# Substitutions in a minibinder against a bacterial KH type-2 domain-containing protein

The target is a bacterial KH type-2 domain-containing protein.

Target sequence: MSHISKIELEVKDLGILGQACAVLGLQLIKDRKTFRWYGKEADCDHCIKVPGADYEIGVIRNRHCYELSCDFYDRNLEKVIGPKGGLLKQAYAVARTRIEARKKGYSVFEQKTDEGIRLHVRIS

Starting binder sequence: NDFSPEEIAKMWIDEHVVNAIDKMDQFKALAAAGKPNDDPDIIRLRRQIEALGVGGPQQTVITRADLQ

Computed backbone of the complex, before any changes:
Amino acid sequence: MSHISKIELEVKDLGILGQACAVLGLQLIKDRKTFRWYGKEADCDHCIKVPGADYEIGVIRNRHCYELSCDFYDRNLEKVIGPKGGLLKQAYAVARTRIEARKKGYSVFEQKTDEGIRLHVRIS
Amino acid sequence: NDFSPEEIAKMWIDEHVVNAIDKMDQFKALAAAGKPNDDPDIIRLRRQIEALGVGGPQQTVITRADLQ
């Protein structure tokens, strides 16, 4: 049965979320107050459009962070962001790591593995 | 403040990444002070830096930084 569920990701920075979206070919639309699911719209603060999918991802501000919600019944949405949004979570973690490492002057190398992306952060 | 496996599964990526990078600063400072690789603080910092994982098969792991 179709329903909206949360992606297990708490986003503290929309800029980093935007970079993660760009990596996956997604479009973060700020201040768009509804997102589509199951022929309906639900309320949000920002919206993520998923090319090739009918359903969108809602970005909802709470007191401390942004939460992401969508309906995984759309198979095209799930293919793009992975089961339970795992590819989006991975892209967000990579983007956050690159920004924080850059602030310190550290370098980041990505290693793709069967389990995901391993990041090597080097001080020099 | 150790986290249970269930709490780790719900971890906030932002806080864990920032904390990991801050711990790399601590590691750099200890290395600059001449601490050996088997110093307990060095070992603890390396393990803490490597603790980030997210999602099922699409996981991200931050590994120990090399000095150079």
């Amino acid at each position: 049965m179709s329903h909206i569920s949360k992606i297990e990701l708490e986003v503290k920075d929309l800029g980093i979320l935007g970079q993660a979206c760009a990596v996956l070919g997604l479009q973060l639309i700020k201040d768009r107050k509804t997102f589509r699911w199951y022929g309906k719209e639900a309320d949000c603060d920002h919206c993520i459009k998923v090319p090739g999918a009918d359903y969108e991802i809602g970005v909802i501000r709470n007191r401390h962070c942004y939460e992401l919600s969508c309906d995984f019944y759309d198979r095209n949405l799930e293919k793009v962001i992975g089961p339970k949004g795992g590819l989006l979570k991975q892209a967000y973690a990579v983007a956050r790591t690159r920004i924080e490492a850059r602030k310190k002057g550290y370098s980041v190398f990505e290693q793709k593995t069967d389990e995901g992306i391993r990041l090597h952060v080097r001080i020099s | 403040n150790d986290f249970s496996p269930e709490e780790i599964a719900k971890m906030w990526i932002d806080e864990h990444v920032v904390n990991a990078i801050d711990k790399m600063d601590q590691f750099k400072a200890l290395a600059a002070a001449g601490k050996p690789n088997d110093d307990p603080d060095i070992i603890r910092l390396r393990r803490q830096i490597e603790a980030l994982g997210v999602g099922g098969p699409q996981q991200t792991v931050i590994t120990r930084a090399d000095l150079q």

All structures and effects on binding come from computational prediction, so they are presumably reasonable estimates but are not measurements.

## 1. Binder positions 22 and 28

Changing Asp22 to Thr and Lys28 to Glu is expected to reduce affinity. In the binder's second helix, Asp22 forms a salt bridge with target Lys104, and Lys28 rests against target Ile123. The variant cannot be placed reliably on the target, so loss of the charge pair is only a possible cause. The starting design remains the parent sequence.

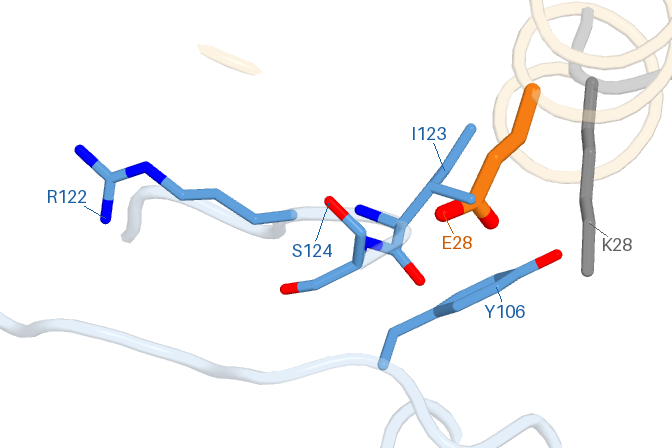
Lys28 to Glu is overlaid on the parent pose, with the old side chain gray, the new one orange, and target Tyr106, Arg122, Ile123 and Ser124 blue. Throughout, dashed lines are the polar contacts of just the one model drawn; the discussion ignores those that don't recur across predictions.

## 2. Binder positions 17 and 66

The predicted effect of Val17 to Tyr with Asp66 to Thr is negative. Val17 fits against Arg96, Thr97 and Glu100 on the target helix, while Asp66, in a loop, pairs with target Arg122. The new contacts are uncertain, but tyrosine may crowd the helices, and threonine cannot keep the salt bridge.

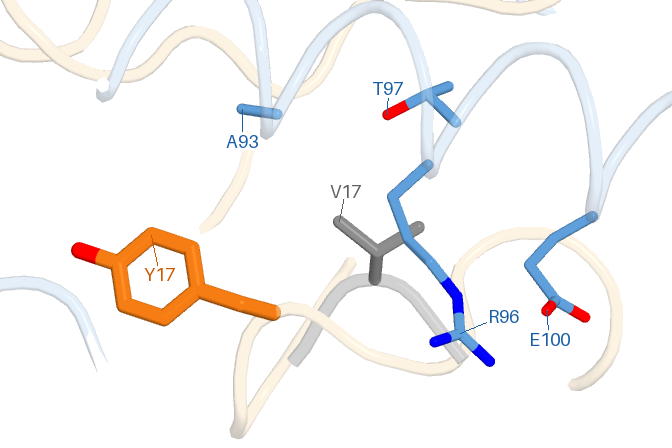
Val17 to Tyr is overlaid on the parent pose beside target Ala93, Arg96, Thr97 and Glu100.

## 3. Binder positions 17 and 58

Val17 to His and Gln58 to Ile are together expected to reduce affinity. Gln58, on the binder strand, only grazes the target, whereas Val17 sits against its helix. No dependable pose emerges, although both this variant and the preceding one would fit a preference for a compact side chain at position 17.

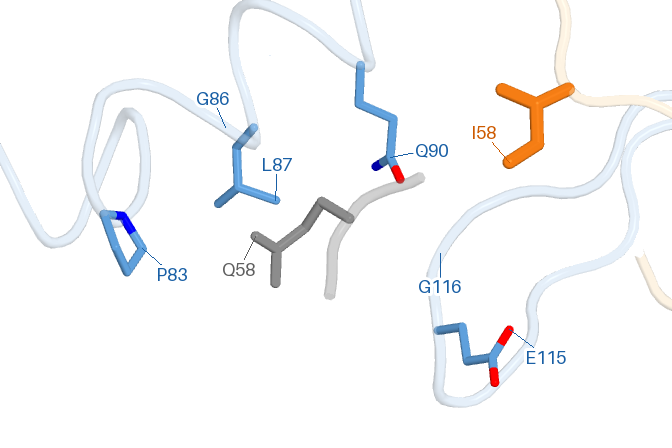
Gln58 to Ile is overlaid on the parent pose near target Gly86, Leu87, Gln90 and Glu115.

## 4. Binder positions 25 and 57

For Asp25 to Ser with Pro57 to Val, the predicted effect is negative. Asp25 makes a salt bridge to target Lys104 and a hydrogen bond to target Tyr106, while Pro57 just brushes target Glu115. The variant's placement is unresolved. Short, neutral serine probably cannot serve both partners, and removing proline may loosen its loop.

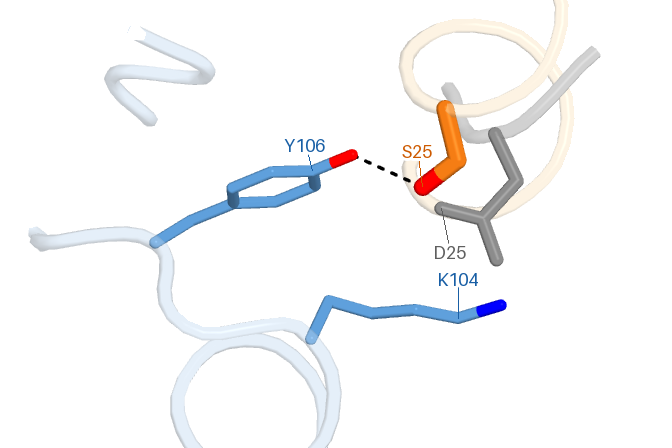
Asp25 to Ser is shown with target Lys104 and Tyr106.

## 5. Binder positions 15 and 61

Substituting Glu15 to Lys and Val61 to Arg is expected to reduce affinity. Glu15 pairs with target Lys12, and the Val61 backbone bonds to Ile117 and Leu119 of the target strand. Without a trustworthy pose, repulsion is a tentative explanation, since the new positive charges could lie near target Lys12 and Arg118.

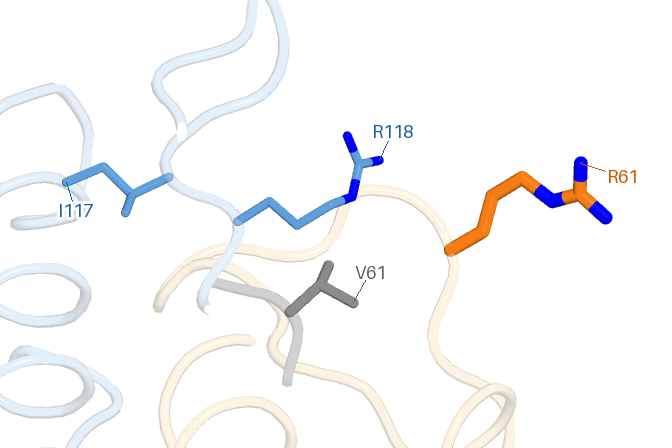
Val61 to Arg is overlaid on the parent pose beside target Ile117 and Arg118.

## 6. Binder positions 13 and 59

Ile13 to Glu with Gln59 to His has a negative predicted effect. Ile13 nestles among target Leu9, Tyr92 and Ala93, and Gln59 makes backbone hydrogen bonds to target Glu115 and Ile117. The new arrangement is uncertain, but burying a carboxylate in that largely nonpolar patch would probably be costly.

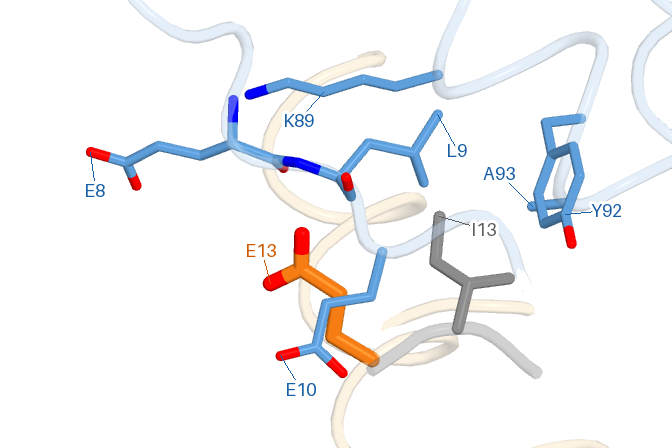
Ile13 to Glu is shown among target Leu9, Lys89, Tyr92 and Ala93.

## 7. Binder positions 22 and 68

Asp22 to Asn with Gln68 to Lys is expected to leave affinity about unchanged. Asparagine keeps the shape of aspartate but lacks the charge that pairs with target Lys104, and the terminal Gln68 has no lasting contact to lose. The salt bridge may therefore be dispensable, though no reliable pose confirms this. The parent sequence is retained.

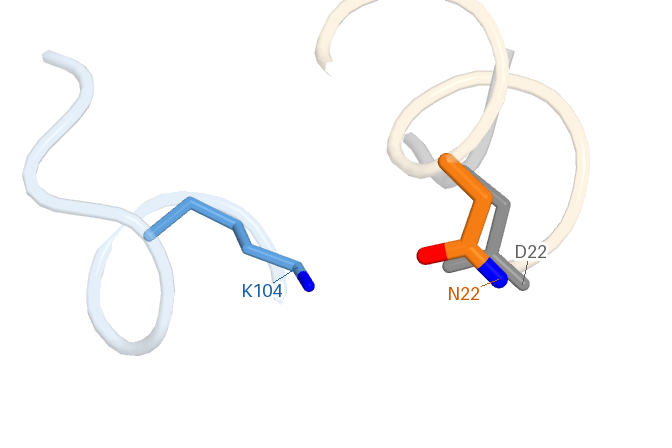
Asp22 to Asn is shown beside target Lys104.

## 8. Binder positions 22 and 67

The predicted effect of Asp22 to Ile and Leu67 to Val is negative. Isoleucine cannot form a salt bridge with target Lys104, Leu67 has no consistent target partner, and the variant's contacts are unresolved. Position 22 may tolerate asparagine better than the β-branched threonine and isoleucine, but each comes with a second substitution.

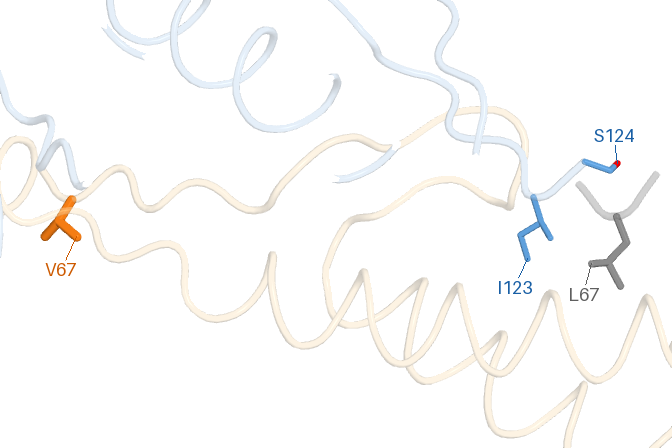
Leu67 to Val is overlaid on the parent pose near target Ile123 and Ser124.

## 9. Binder positions 12 and 15

A variant with Trp12 to Lys and Glu15 to Asn is expected to have reduced affinity. Binder Trp12 lies against target Glu10 and hydrogen-bonds to it, while Glu15 pairs with target Lys12. No clear pose is available, but both variants lacking Glu15 fare worse, suggesting that its charge is useful.

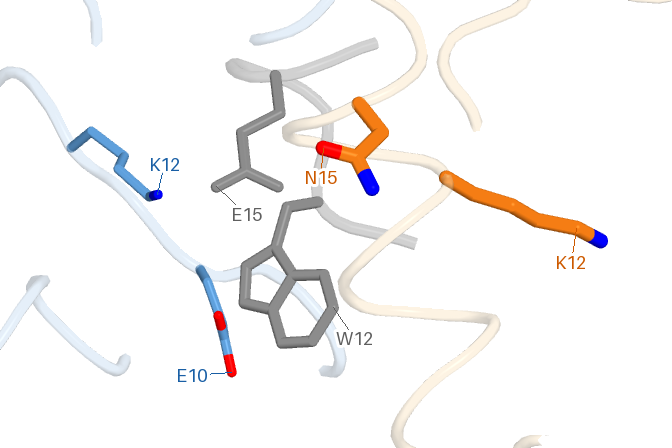
Trp12 to Lys and Glu15 to Asn are overlaid on the parent pose beside target Glu10 and Lys12.

## 10. Binder positions 12 and 59

Changing Trp12 to Thr and Gln59 to Phe is expected to enhance affinity greatly. Thr12 still touches target Glu10, without the hydrogen bond. Position 59 exchanges its backbone bonds to target Glu115 and Ile117 for packing against target Gly86, Lys89 and Gln90. The binder shifts, and Val61 loses its backbone bond to target Leu119.

The aromatic ring may bury enough surface to outweigh these losses, but neither substitution is tested alone. This variant becomes the parent sequence.

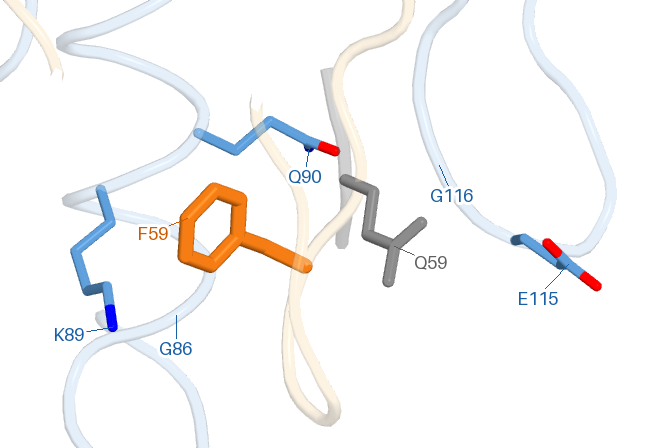
Gln59 to Phe is shown with target Gly86, Lys89, Gln90 and Glu115.

## 11. Binder positions 14 and 21

Asp14 to Glu with Ile21 to Gln has a strongly negative predicted effect. Asp14 hydrogen-bonds to target Tyr92 and the backbone of target Lys12, and forms a salt bridge with target Arg96. Ile21 lies against target Ala101 and Lys104. The variant has no dependable pose, but a longer acid may strain the polar network while glutamine weakens nonpolar packing.

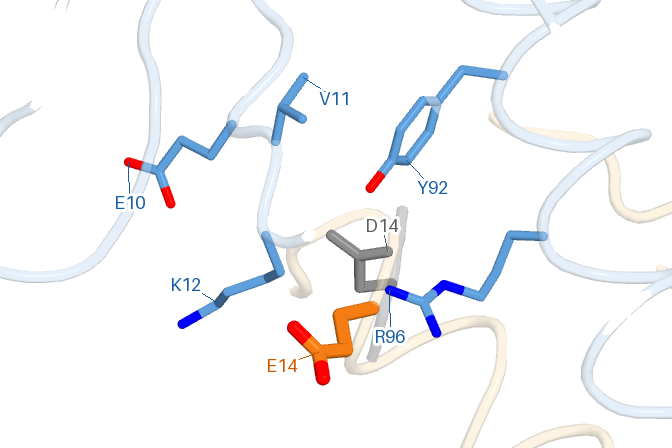
Asp14 to Glu is overlaid on the parent pose near target Lys12, Tyr92 and Arg96.

## 12. Binder positions 60 and 63

Thr60 to Ile and Thr63 to Met are expected to reduce affinity. Like threonine, Ile60 bonds to the backbone of target Glu115 and Ile117, although now entirely through its own backbone, and it adds packing against Glu115. Position 63 only skims the target in either form. These contacts do not explain the decline.

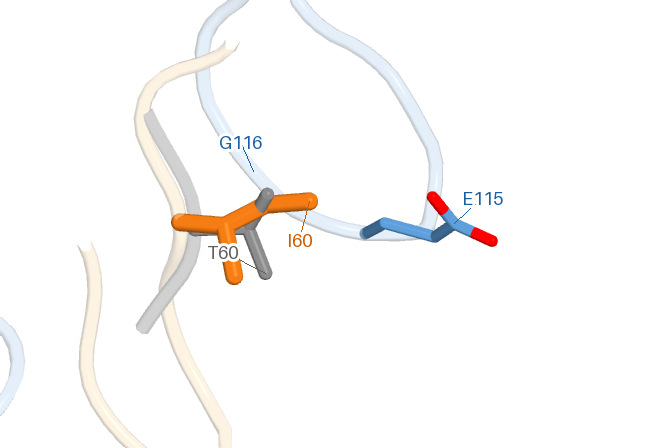
Thr60 to Ile is shown beside target Glu115 and Gly116.

## 13. Binder positions 12 and 68

For Thr12 to Tyr with Gln68 to Ser, the predicted effect is strongly negative. Tyr12 keeps the contact with target Glu10, while Ser68 gives up faint contacts with target Arg122 and Ser124. The binder moves, bringing its Met24 against target Tyr106 and Arg122. A bulky ring at position 12, whether tyrosine or the earlier tryptophan, may favor a poorer pose, though the contacts alone do not show why.

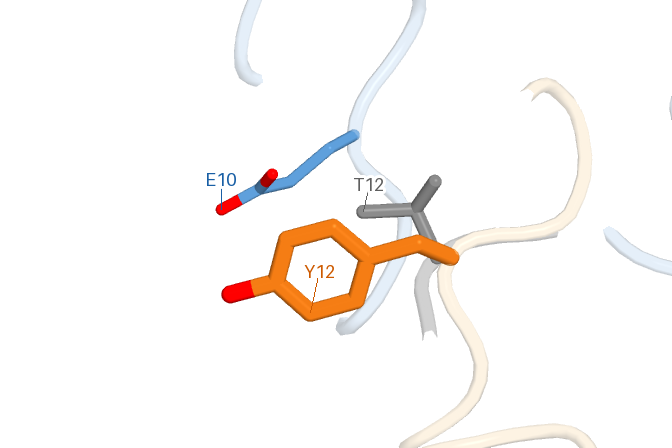
Thr12 to Tyr is shown beside target Glu10.

## 14. Binder positions 27 and 64

The predicted effect of Phe27 to Val with Arg64 to Asp is positive. Val27 preserves the packing against target Ile123. Arg64 makes backbone bonds to target Leu119 and Val121 but holds a positive charge near target Arg118. Asp64 instead touches target Ser124, and binder Glu50 gains a salt bridge to Arg118.

The strands also pair differently, with binder Thr60 now bonded to target Leu119 and Val121. Relief of repulsion is a plausible cause of the gain, although Val27 may contribute. Both substitutions pass into the parent sequence.

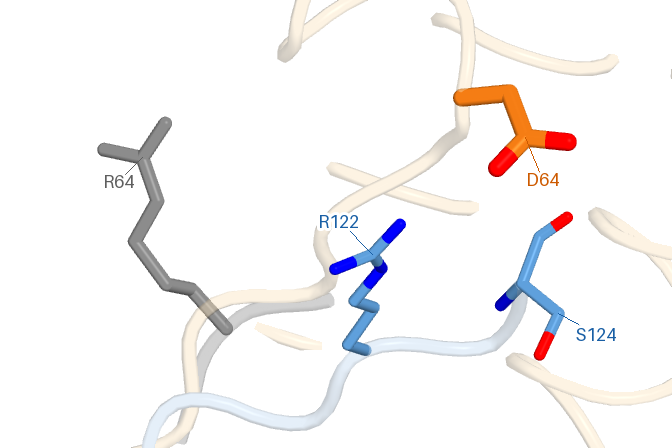
Arg64 to Asp is shown near target Arg122 and Ser124, with the old binder overlaid on the new pose.

## 15. Binder positions 14 and 58

Asp14 to Ser with Gln58 to Tyr is expected to reduce affinity sharply. Ser14 makes a hydrogen bond to target Arg96 in place of the salt bridge and loses target Tyr92. Position 58 leaves target Arg118 and Leu119 for Pro83, Gly86, Leu87 and Gln90.

As the binder shifts, its Ile13, Pro57 and Phe59 lose contact with target Tyr92, Ala93 and Thr97, respectively. New contacts with target Arg118 and Ile123 apparently cannot compensate for this disruption along the target helix.

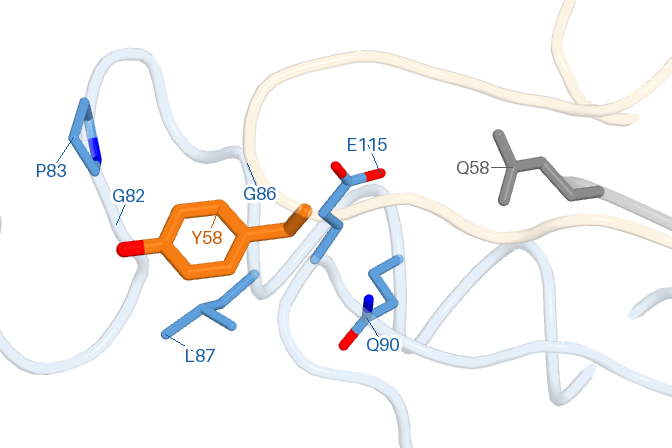
Gln58 to Tyr is shown near target Pro83, Gly86, Leu87 and Gln90, with the old binder overlaid on the new pose.

## 16. Binder positions 13 and 28

Ile13 to Trp with Lys28 to Tyr has a negative predicted effect. Ile13 contacts target Leu9, Lys89, Tyr92 and Ala93, but tryptophan retains only Ala93, suggesting that it is too large for the site. Position 28 moves from target Tyr106 to Ile123, possibly displacing binder Val27 and Ile62, which lose their packing and backbone bond there. Gains elsewhere, including binder Pro57 against target Val94, appear insufficient.

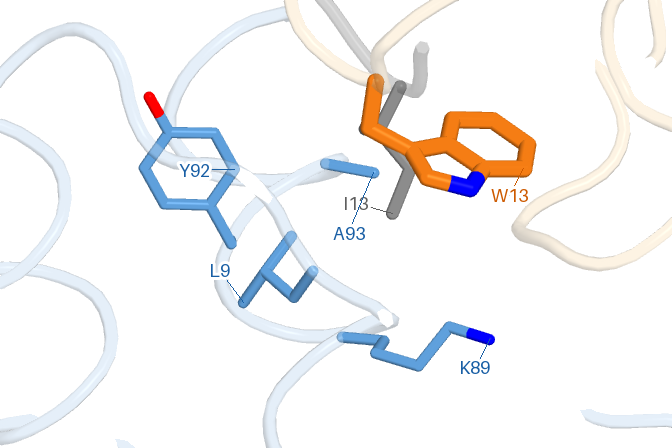
Ile13 to Trp is shown among target Leu9, Lys89, Tyr92 and Ala93.

## 17. Binder positions 50 and 60

Changing Glu50 to Ala and Thr60 to Asn is expected to reduce affinity. Alanine removes the salt bridge from the binder's third helix to target Arg118. Asn60 keeps the strand pairing but hydrogen-bonds to target His120 instead of Arg118, which also loses its bond to the backbone of binder Phe59. Leaving this arginine with fewer partners probably accounts for the decline.

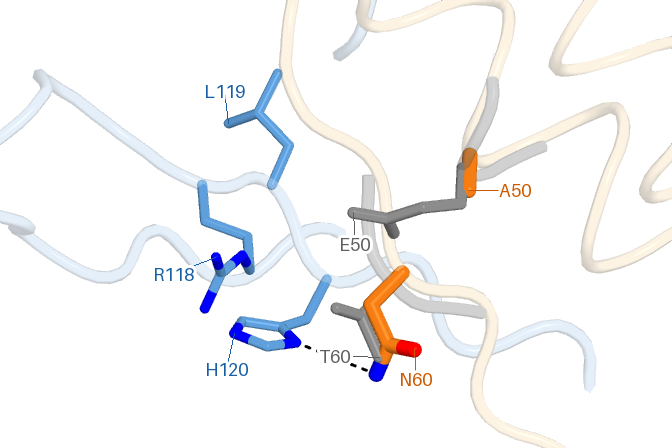
Thr60 to Asn and Glu50 to Ala are shown with target Arg118, Leu119 and His120.

## 18. Binder positions 14 and 28

The predicted effect of Asp14 to Glu with Lys28 to Trp is negative. Glu14 keeps the salt bridge to target Arg96 and touches target Lys12, but loses target Tyr92. Binder Ile13 and Val18 also part from target Tyr92 and Glu100, respectively. Trp28 extends its contact from target Tyr106 to Val121, Arg122 and Ile123, yet this seemingly does not offset the poorer fit near position 14.

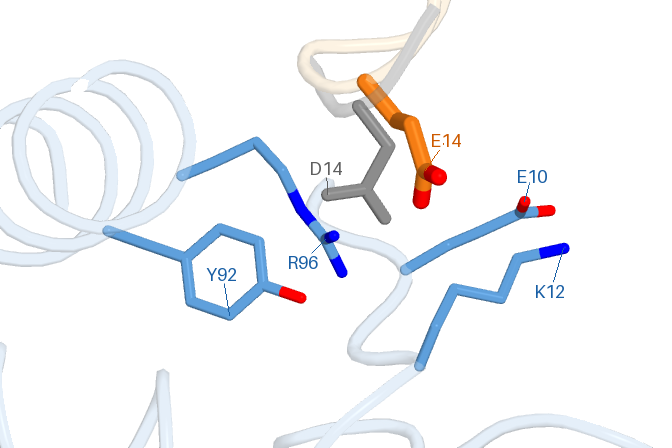
Asp14 to Glu is shown with target Glu10, Lys12, Tyr92 and Arg96.

## What the predictions favor

The best design is variant 14, which carries Trp12 to Thr, Phe27 to Val, Gln59 to Phe and Arg64 to Asp. Its interface is modelled with confidence, and its predicted affinity is far above that of the starting design.

Final binder sequence: NDFSPEEIAKMTIDEHVVNAIDKMDQVKALAAAGKPNDDPDIIRLRRQIEALGVGGPQFTVITDADLQ

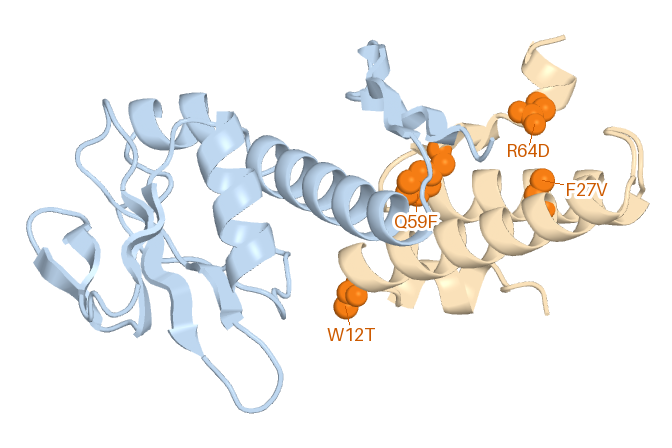
The final complex shows the target in pale blue and the binder in pale orange, with side chains that differ from the start as orange spheres.

The predictions favor a binder that lays a helix against the target helix and pairs a strand with the target strand. Because substitutions come in pairs, preferences at single positions remain inferences. On the binder helix, aliphatic side chains of modest size suit positions 13, 17 and 21. Short acids supply the polar anchors, with Asp14 engaging target Tyr92 and Arg96, and Asp25 engaging target Lys104 and Tyr106. Just before the helix, a small residue such as threonine is favored at position 12.

On the binder strand, positions 58, 60 and 62 make backbone bonds to target Leu119, Val121 and Ile123, while the aromatic Phe59 ends up against target Thr97 and Leu119. Target Arg118 is best met by an acid and a hydroxyl group, here binder Glu50 and Thr60.

The predictions disfavor bulky rings at binder positions 12, 13, 17 and 58, polar replacements at 13 and 21, a longer or neutral side chain at 14, and positive charge near target Arg118. They also argue against enlarging a side chain to gain contacts when those around target Tyr92 are lost in exchange.